# Side chains at an antibody interface with an HPr protein

The target was an HPr family phosphocarrier protein from Coprococcus.

Target sequence: MVERKVKVAIPCGIHIRPAGIISHTANGFKADSRIIFGYHVINTASILNLVASGIHCGDIVSVECEGPDEQAALDGITSVLEDSTIQQ

Starting antibody Fv, with heavy and light chains each numbered sequentially: VH: QVQLVQSGAEVKKPGSSVKVSCKASGGTFDYWFINWVRQAPGQGLEYLGYIYAQDGSARYNQKFKGRVTITADKSTSTAYMELSSLRSEDTAVYYCARLIIWERNDNDEAYWGQGTMVTVSS VL: DVVMTQSPLSLPVTLGQPASISCRSSQSLDFDDVNDWLYWFQQRPGQSPRRLIYSISNRDSGVPDRFSGSGSGTDFTLKISRVEAEDVGVYYCMQSFQKPWTFGQGTKLEIK

A model of the two together, with the target as the first chain:
Amino acid sequence: MVERKVKVAIPCGIHIRPAGIISHTANGFKADSRIIFGYHVINTASILNLVASGIHCGDIVSVECEGPDEQAALDGITSVLEDSTIQQ
Amino acid sequence: QVQLVQSGAEVKKPGSSVKVSCKASGGTFDYWFINWVRQAPGQGLEYLGYIYAQDGSARYNQKFKGRVTITADKSTSTAYMELSSLRSEDTAVYYCARLIIWERNDNDEAYWGQGTMVTVSS
Amino acid sequence: DVVMTQSPLSLPVTLGQPASISCRSSQSLDFDDVNDWLYWFQQRPGQSPRRLIYSISNRDSGVPDRFSGSGSGTDFTLKISRVEAEDVGVYYCMQSFQKPWTFGQGTKLEIK
């Protein structure tokens, strides 16, 4: 299992379009991925969980990935979360 | 108010398993991280892992890899920790607890169970 | 793993006098100027631990104002301004910055 703290840079937060990008990215890996936001656990493969998370731009989260490609999954998901160019 | 009540003390032989229960009352169990921490006699606190009760997802301290399993039953508001392949150094008091605070919008209080003594002896 | 080191491990104190407990982490607990991942717990003799301080310096509900926490980066301190008999016990710092979460070794506070 690998873990990294991320400051979310997506300007609109995790609305439907960013959630779709995160979910698509997560589904491209074999690793099981999740976002920890306070004491909430968000399944990165679920657009509904992502949208319902309440995560806003500037929030600090932890990304956890576990599996054969866990580091690549971590890098991919954190790149999306840190991408300030993603639009709603 | 909110309480965490654990199952009673257990005496086990090396190589066996133990399953400790932690029943939550007086609150909304689904929104809880249930953490498990142990304390060997005369020693400090050691973190085992957690479960998020809403979706049943769990994460474990790598030190206990493959030996610890944490589960939850929402219908009974109860979390469980099972430790397998017991050794004498697993003799400890085992606690369930809510340790950290949700900083965004909750008035989050910490709660510890009363502890469950698990003794592993031949 | 992040190693948490407490000092002193044994702290005899005269009633009414101040006490200070140091906690040092093996790596910085700051991220982007946020440092919310340091906690203090108190364990009275024969009892379960209880949380005293969250996010370095915030007292939990029901914790007397004689307890205060401070620090940043790798160095953290718990202070008791005037020790009372009920303060006897073991004090633990804990980090939630990185899993596995880890505790300091504990500081045993005793009345001398």
């Amino acid at each position: 299992m690998v873990e990294r703290k991320v400051k979310v840079a997506i300007p609109c937060g995790i609305h439907i379009r960013p959630a779709g990008i995160i979910s698509h990215t997560a589904n491209g890996f074999k690793a099981d991925s999740r976002i920890i936001f306070g004491y909430h656990v968000i399944n990165t493969a679920s657009i509904l969980n992502l949208v319902a998370s309440g995560i806003h731009c500037g929030d600090i989260v932890s990304v956890e990935c576990e599996g054969p490609d866990e580091q690549a999954a971590l890098d991919g998901i954190t790149s999306v979360l840190e991408d300030s160019t993603i639009q709603q | 108010q909110v309480q965490l009540v654990q199952s009673g003390a257990e005496v086990k032989k090396p190589g066996s398993s133990v399953k400790v229960s932690c029943k939550a009352s007086g609150g909304t169990f689904d929104y809880w991280f249930i953490n498990w921490v142990r304390q060997a006699p005369g020693q400090g606190l050691e973190y085992l892992g957690y479960i998020y009760a809403q979706d049943g997802s769990a994460r474990y301290n790598q030190k206990f890899k493959g030996r610890v399993t944490i589960t939850a039953d929402k219908s009974t508001s109860t979390a469980y920790m099972e430790l397998s392949s017991l050794r004498s150094e697993d003799t400890a008091v085992y606690y369930c607890a809510r340790l950290i605070i949700w900083e965004r919008n909750d008035n989050d209080e910490a709660y510890w169970g009363q502890g469950t003594m698990v003794t592993v002896s031949s | 793993d992040v190693v948490m080191t407490q000092s002193p491990l044994s702290l005899p104190v005269t009633l009414g006098q101040p006490a200070s407990i140091s906690c040092r982490s093996s790596q910085s607990l700051d991220f982007d100027d946020v440092n919310d991942w340091l906690y203090w717990f108190q364990q009275r003799p024969g009892q379960s631990p209880r949380r005293l301080i969250y996010s370095i310096s915030n007292r939990d509900s029901g914790v007397p104002d004689r307890f205060s926490g401070s620090g940043s980066g790798t160095d953290f301190t718990l202070k008791i301004s005037r020790v009372e008999a009920e303060d006897v016990g073991v004090y633990y710092c804990m980090q939630s910055f990185q899993k596995p979460w880890t505790f300091g070794q504990g500081t045993k506070l005793e009345i001398k």

Nothing was measured in an assay; all structures and effects on binding were a model's predictions.

## The light-chain loops, CDR-H2 and CDR-H3

The first variant changed light aspartate 32 to glycine in CDR-L1, and predicted binding was essentially unchanged. Light Asp32 had rested against target Lys7 in a salt bridge, whereas glycine made no lasting contact. The charge pair apparently contributed little, and the starting design remained the running best.

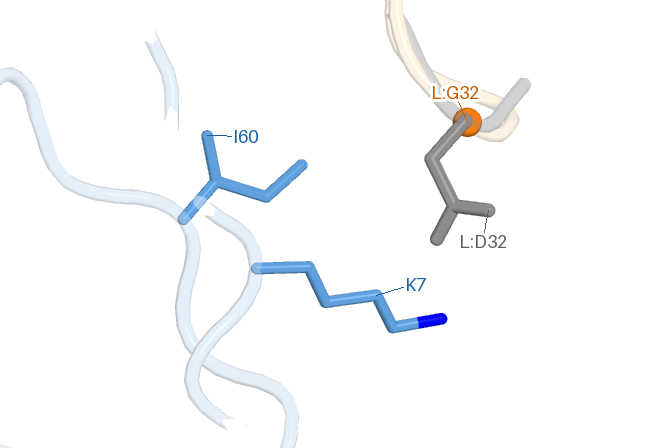
Light aspartate 32 to glycine beside target Lys7 and Ile60, with the old residue gray, the new one orange and the target's residues blue. Throughout, dashed lines are the polar contacts of just the one model drawn; only those that persist from model to model count as bonds in the text.

Heavy tryptophan 102 to threonine in CDR-H3, with light phenylalanine 31 to tyrosine and light valine 34 to phenylalanine in CDR-L1, was predicted to impair binding. Heavy Trp102 had covered target Phe37, Gly38 and Tyr39. Light Phe31 had lain along target Lys5, Val6 and Lys7, and shared target Ile60 with light Val34. The variant could not be placed reliably, so lost packing and added crowding were both possible causes.

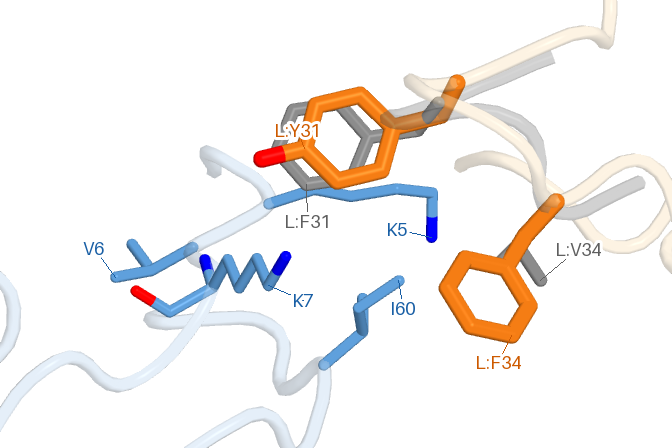
Light phenylalanine 31 to tyrosine and valine 34 to phenylalanine, overlaid on the earlier pose by target Lys5, Val6, Lys7 and Ile60.

A variant combined heavy serine 57 to aspartate in CDR-H2 with light aspartate 32 to glutamate and light tryptophan 37 to glutamine in CDR-L1. Predicted binding was reduced. Originally, these residues had respectively hydrogen-bonded to target Arg34, paired with target Lys7 and leaned on target Lys5. Their new contacts were uncertain, and no single edit could be blamed.

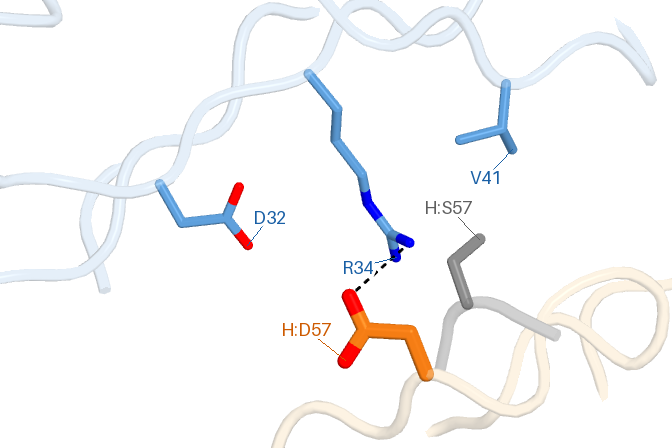
Heavy serine 57 to aspartate near target Asp32, Arg34 and Val41.

In CDR-L3, light glutamine 98 to leucine was predicted to improve binding. Glutamine had only grazed target Glu3, while leucine packed against it. Glutamate has nonpolar carbons beneath its charged tip, which may have suited leucine. This variant became the running best.

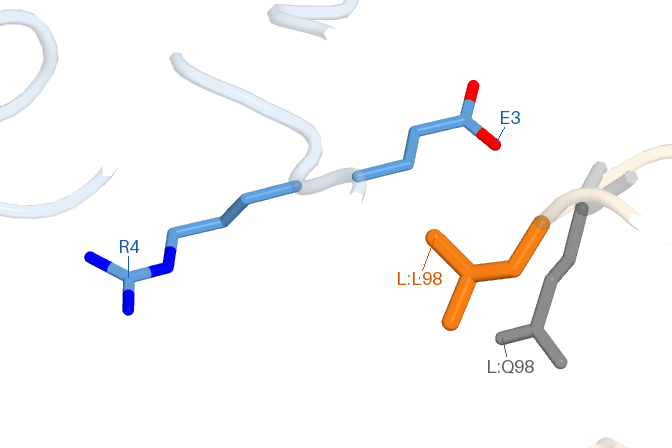
Light glutamine 98 to leucine beside target Glu3 and Arg4.

Together, heavy alanine 58 to tyrosine in CDR-H2, light aspartate 30 to tyrosine and light aspartate 32 to glycine were predicted to be helpful. Heavy position 58, previously out of contact, gained a backbone hydrogen bond to target Arg34. Light position 30 made no steady contact either way, and light Gly32 merely brushed target Lys7 and Ile60, without the old salt bridge.

Nearby, heavy Tyr52 switched its hydrogen bond from the target's Tyr39 backbone to His40, and heavy Arg59 gained one to the backbone of target Asp32. CDR-H2 may have settled more favorably, although no edit could be credited alone. All three joined the running best.

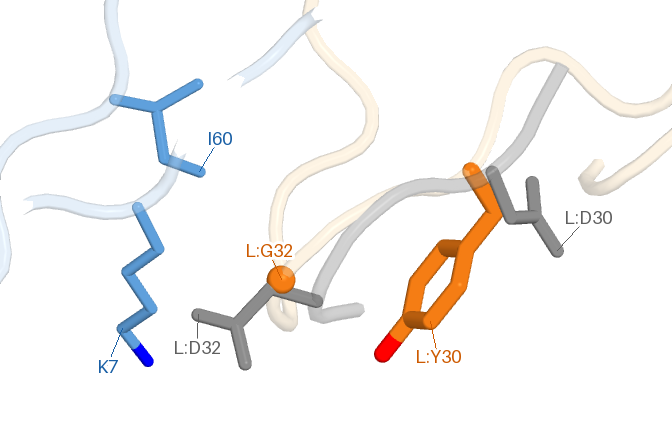
Light aspartate 32 to glycine and aspartate 30 to tyrosine, with target Lys7 and Ile60.

## CDR-H2 and CDR-L3 at the charged surface

With heavy arginine 59 to aspartate in CDR-H2, predicted binding was greatly reduced. Arginine had formed salt bridges with target Asp32 and Glu64 and lain against target Arg34 despite their like charges. The antibody now sat differently, with the aspartate just reaching target Lys30. Placing a negative charge beside two acidic residues probably turned attraction into repulsion.

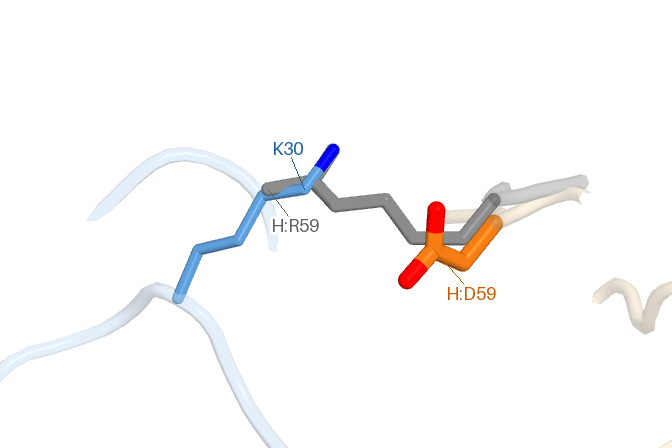
Heavy arginine 59 to aspartate near target Lys30, with the earlier binder overlaid on the new pose.

Light phenylalanine 97 to tryptophan in CDR-L3 was predicted to be harmful. Both residues packed against target Lys5 and held it through a backbone hydrogen bond. Elsewhere, heavy Gln62 lost a hydrogen bond to target Glu66, but others formed, including one from heavy Arg104 to target His56. The contacts did not clearly explain the outcome.

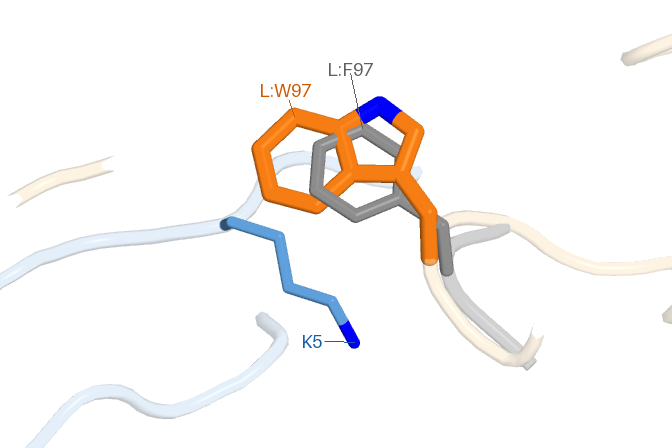
Light phenylalanine 97 to tryptophan beside target Lys5.

At the same position, light phenylalanine 97 to leucine was predicted to impair binding severely. Leucine still touched target Lys5, but the backbone hydrogen bond disappeared, as did hydrogen bonds from heavy Tyr52, Arg59 and Gln62. Taken with tryptophan, this suggested that a flat ring of phenylalanine's size seated the loop best.

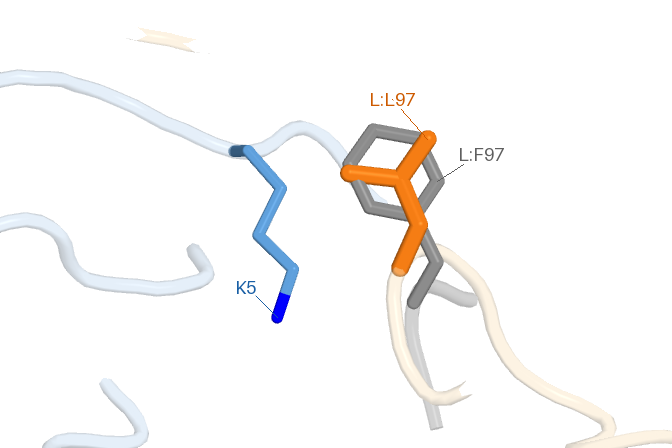
Light phenylalanine 97 to leucine beside target Lys5.

Changing heavy arginine 59 to asparagine reduced predicted binding. Asparagine touched target Met1 and hydrogen-bonded to target Glu64, but the salt bridges were gone. The penalty was smaller than with aspartate, consistent with a site preferring positive charge to neutral, and neutral to negative.

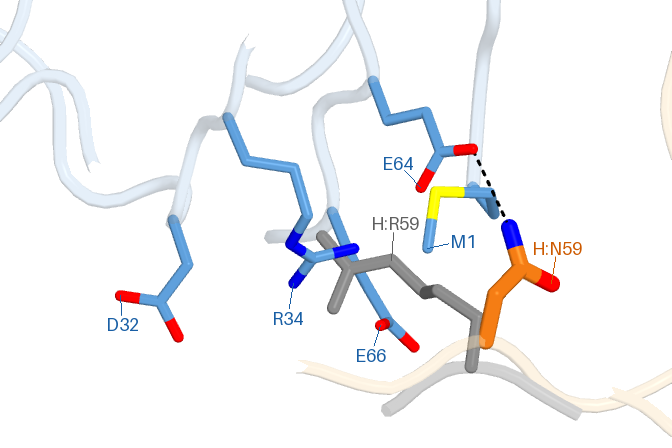
Heavy arginine 59 to asparagine among target Met1, Asp32, Arg34, Glu64 and Glu66.

Light lysine 99 to leucine in CDR-L3 was predicted to be harmless, though not helpful. The salt bridges to target Glu3 and Glu64 vanished, while the backbone hydrogen bond to Glu3 survived. The antibody shifted, bringing heavy Tyr50 and Tyr52 against target Tyr39 at the cost of their hydrogen bonds to target Glu64 and His40. Gains may have balanced losses, and the running best kept its lysine.

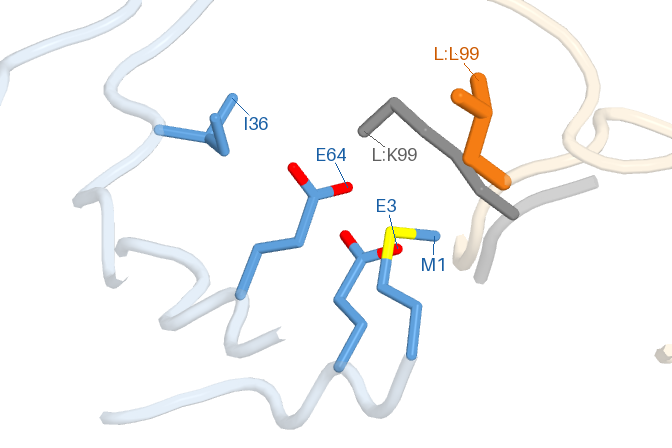
Light lysine 99 to leucine with target Met1, Glu3, Ile36 and Glu64.

## The heavy-chain loops and their light-chain neighbors

Heavy tyrosine 31 to phenylalanine in CDR-H1 came with heavy tyrosine 52 to phenylalanine and heavy serine 57 to asparagine in CDR-H2. The combination was predicted to impair binding. Heavy position 31 stayed peripheral, and heavy position 57 stayed against target Arg34. Lacking a hydroxyl, heavy Phe52 retained target Val41 but lost the hydrogen bond and packing with target His40. Heavy Arg104 also released the backbone of target Gly54. Either loss could have contributed.

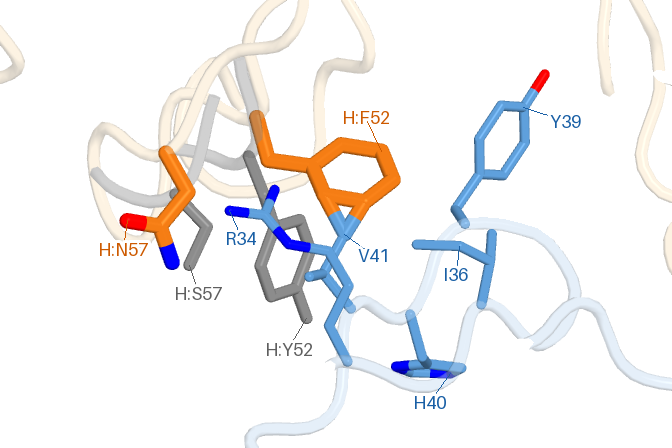
Heavy tyrosine 52 to phenylalanine and serine 57 to asparagine near target Arg34, His40 and Val41.

With heavy isoleucine 100 to valine and heavy tryptophan 102 to glycine in CDR-H3, plus light tryptophan 37 to asparagine, predicted binding was sharply reduced. Heavy Ile100 had only skimmed target Gly38, but heavy Trp102 had spanned target Phe37 through His40, and light Trp37 had covered target Lys5 and Ile60. No dependable arrangement emerged. Removing two broad rings was a plausible cause, though neither was tested alone.

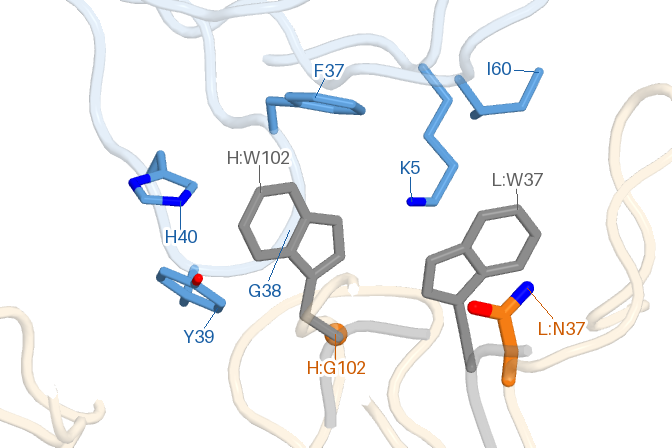
Heavy tryptophan 102 to glycine and light tryptophan 37 to asparagine, with target Lys5, Phe37 through His40, and Ile60.

Another variant carried heavy arginine 59 to leucine, heavy asparagine 105 to tryptophan in CDR-H3 and light serine 96 to asparagine in CDR-L3. It was predicted to be very harmful. Heavy Asn105 had hydrogen-bonded to target Tyr39, and light Ser96 had grazed target Lys5. The new geometry was uncertain. Leucine could not replace arginine's salt bridges, but the other edits may also have mattered.

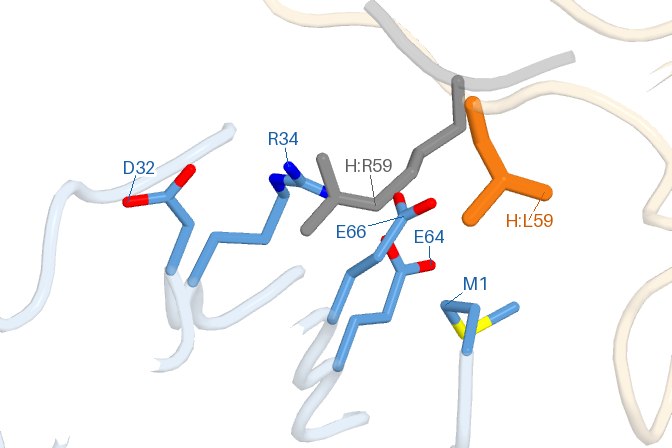
Heavy arginine 59 to leucine near target Asp32, Arg34 and Glu64.

Combining heavy serine 57 to arginine, light isoleucine 56 to valine in CDR-L2 and light leucine 98 to glutamine greatly reduced predicted binding. Light Ile56 had made no lasting contact, and the variant had no trustworthy placement. The new arginine may have repelled target Arg34, which serine had touched, while glutamine reversed the earlier edit beside target Glu3. These effects could not be separated.

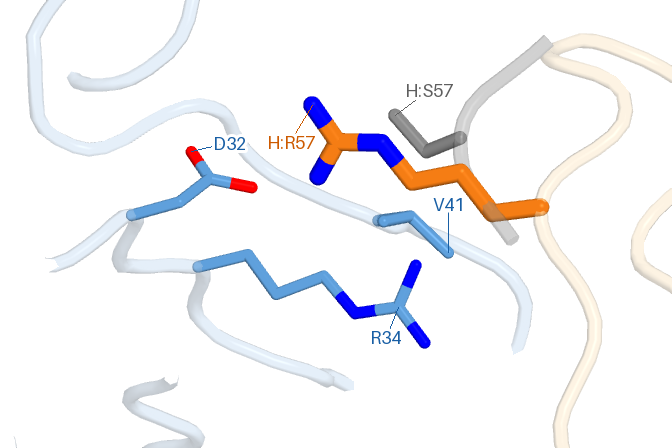
Heavy serine 57 to arginine near target Asp32, Arg34 and Val41.

Heavy tyrosine 58 to tryptophan, heavy arginine 104 to valine in CDR-H3 and light tryptophan 37 to methionine were jointly predicted to impair binding severely. Heavy Arg104 had lain against target Phe37, hydrogen-bonded to the target's Gly54 backbone and paired with target Asp59. Valine lacked that reach and charge. However, the new contacts were unresolved, and heavy Tyr58's bond to target Arg34 or light Trp37's packing might also have suffered.

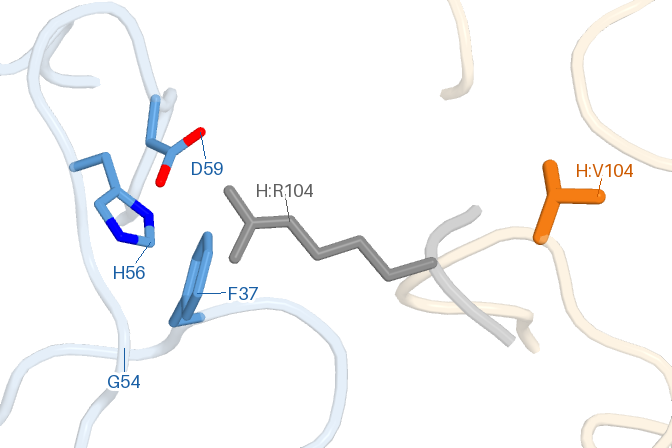
Heavy arginine 104 to valine, overlaid on the earlier pose by target Phe37, Gly54, His56 and Asp59.

In CDR-H3, heavy leucine 99 to glycine was predicted to improve binding greatly. Leucine had made no steady contact, and glycine only brushed target Tyr39. The antibody shifted, however: heavy Asn35 now packed against and hydrogen-bonded to that tyrosine, and heavy Phe33 exchanged target Val41 for His40. Hydrogen bonds from heavy Tyr50 to target Glu64 and heavy Tyr52 to target His40 were lost. Removing the side chain probably made room for target Tyr39 or let the loop reshape around it. This variant became the running best.

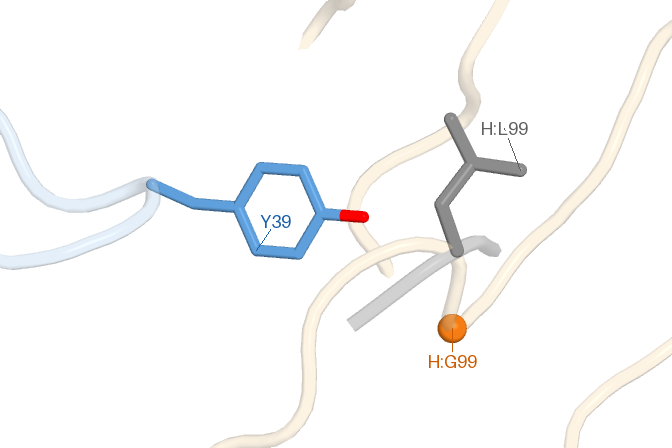
Heavy leucine 99 to glycine beside target Tyr39, with the earlier binder overlaid on the new pose.

## The whole interface

The best design overall carried heavy Tyr58 and Gly99 with light Tyr30, Gly32 and Leu98. Its predicted binding was greatly improved over the start, and its interface was modelled with confidence.

Final sequence: VH: QVQLVQSGAEVKKPGSSVKVSCKASGGTFDYWFINWVRQAPGQGLEYLGYIYAQDGSYRYNQKFKGRVTITADKSTSTAYMELSSLRSEDTAVYYCARGIIWERNDNDEAYWGQGTMVTVSS VL: DVVMTQSPLSLPVTLGQPASISCRSSQSLYFGDVNDWLYWFQQRPGQSPRRLIYSISNRDSGVPDRFSGSGSGTDFTLKISRVEAEDVGVYYCMQSFLKPWTFGQGTKLEIK

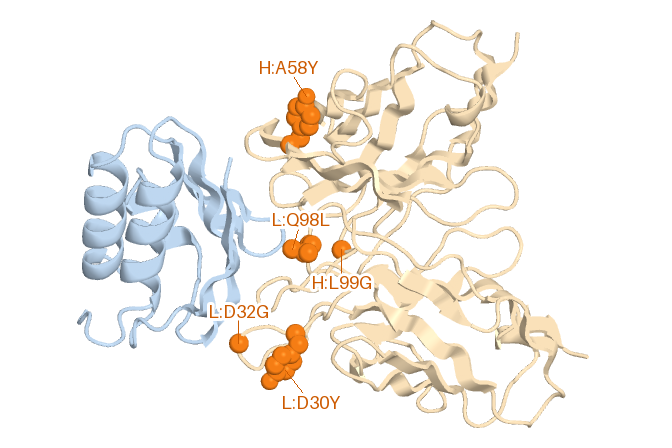
The final complex, with the target pale blue, the binder pale orange and side chains differing from the start as orange spheres.

The predictions favored a binder that surrounded target Tyr39 with aromatic rings and hydrogen-bonding groups, supplied by heavy Phe33, Asn35, Tyr50, Ile100, Ile101 and Glu103 and light Trp101. Beside them, glycine was preferred to leucine at heavy position 99. They also favored arginine at heavy position 59 facing target Glu64, phenylalanine at light position 97 against target Lys5, and leucine at light position 98.

Heavy Arg104 supplied positive charge for target Asp59, and light Phe31, Val34 and Trp37 gave target Ile60 nonpolar cover, although these positions were edited only in combinations. The salt bridges of light Asp32 and Lys99 each appeared dispensable. The predictions argued against acidic or neutral replacements for heavy Arg59, larger or nonaromatic replacements for light Phe97 and, less certainly, stripping away the large side chains of CDR-H3 and CDR-L1.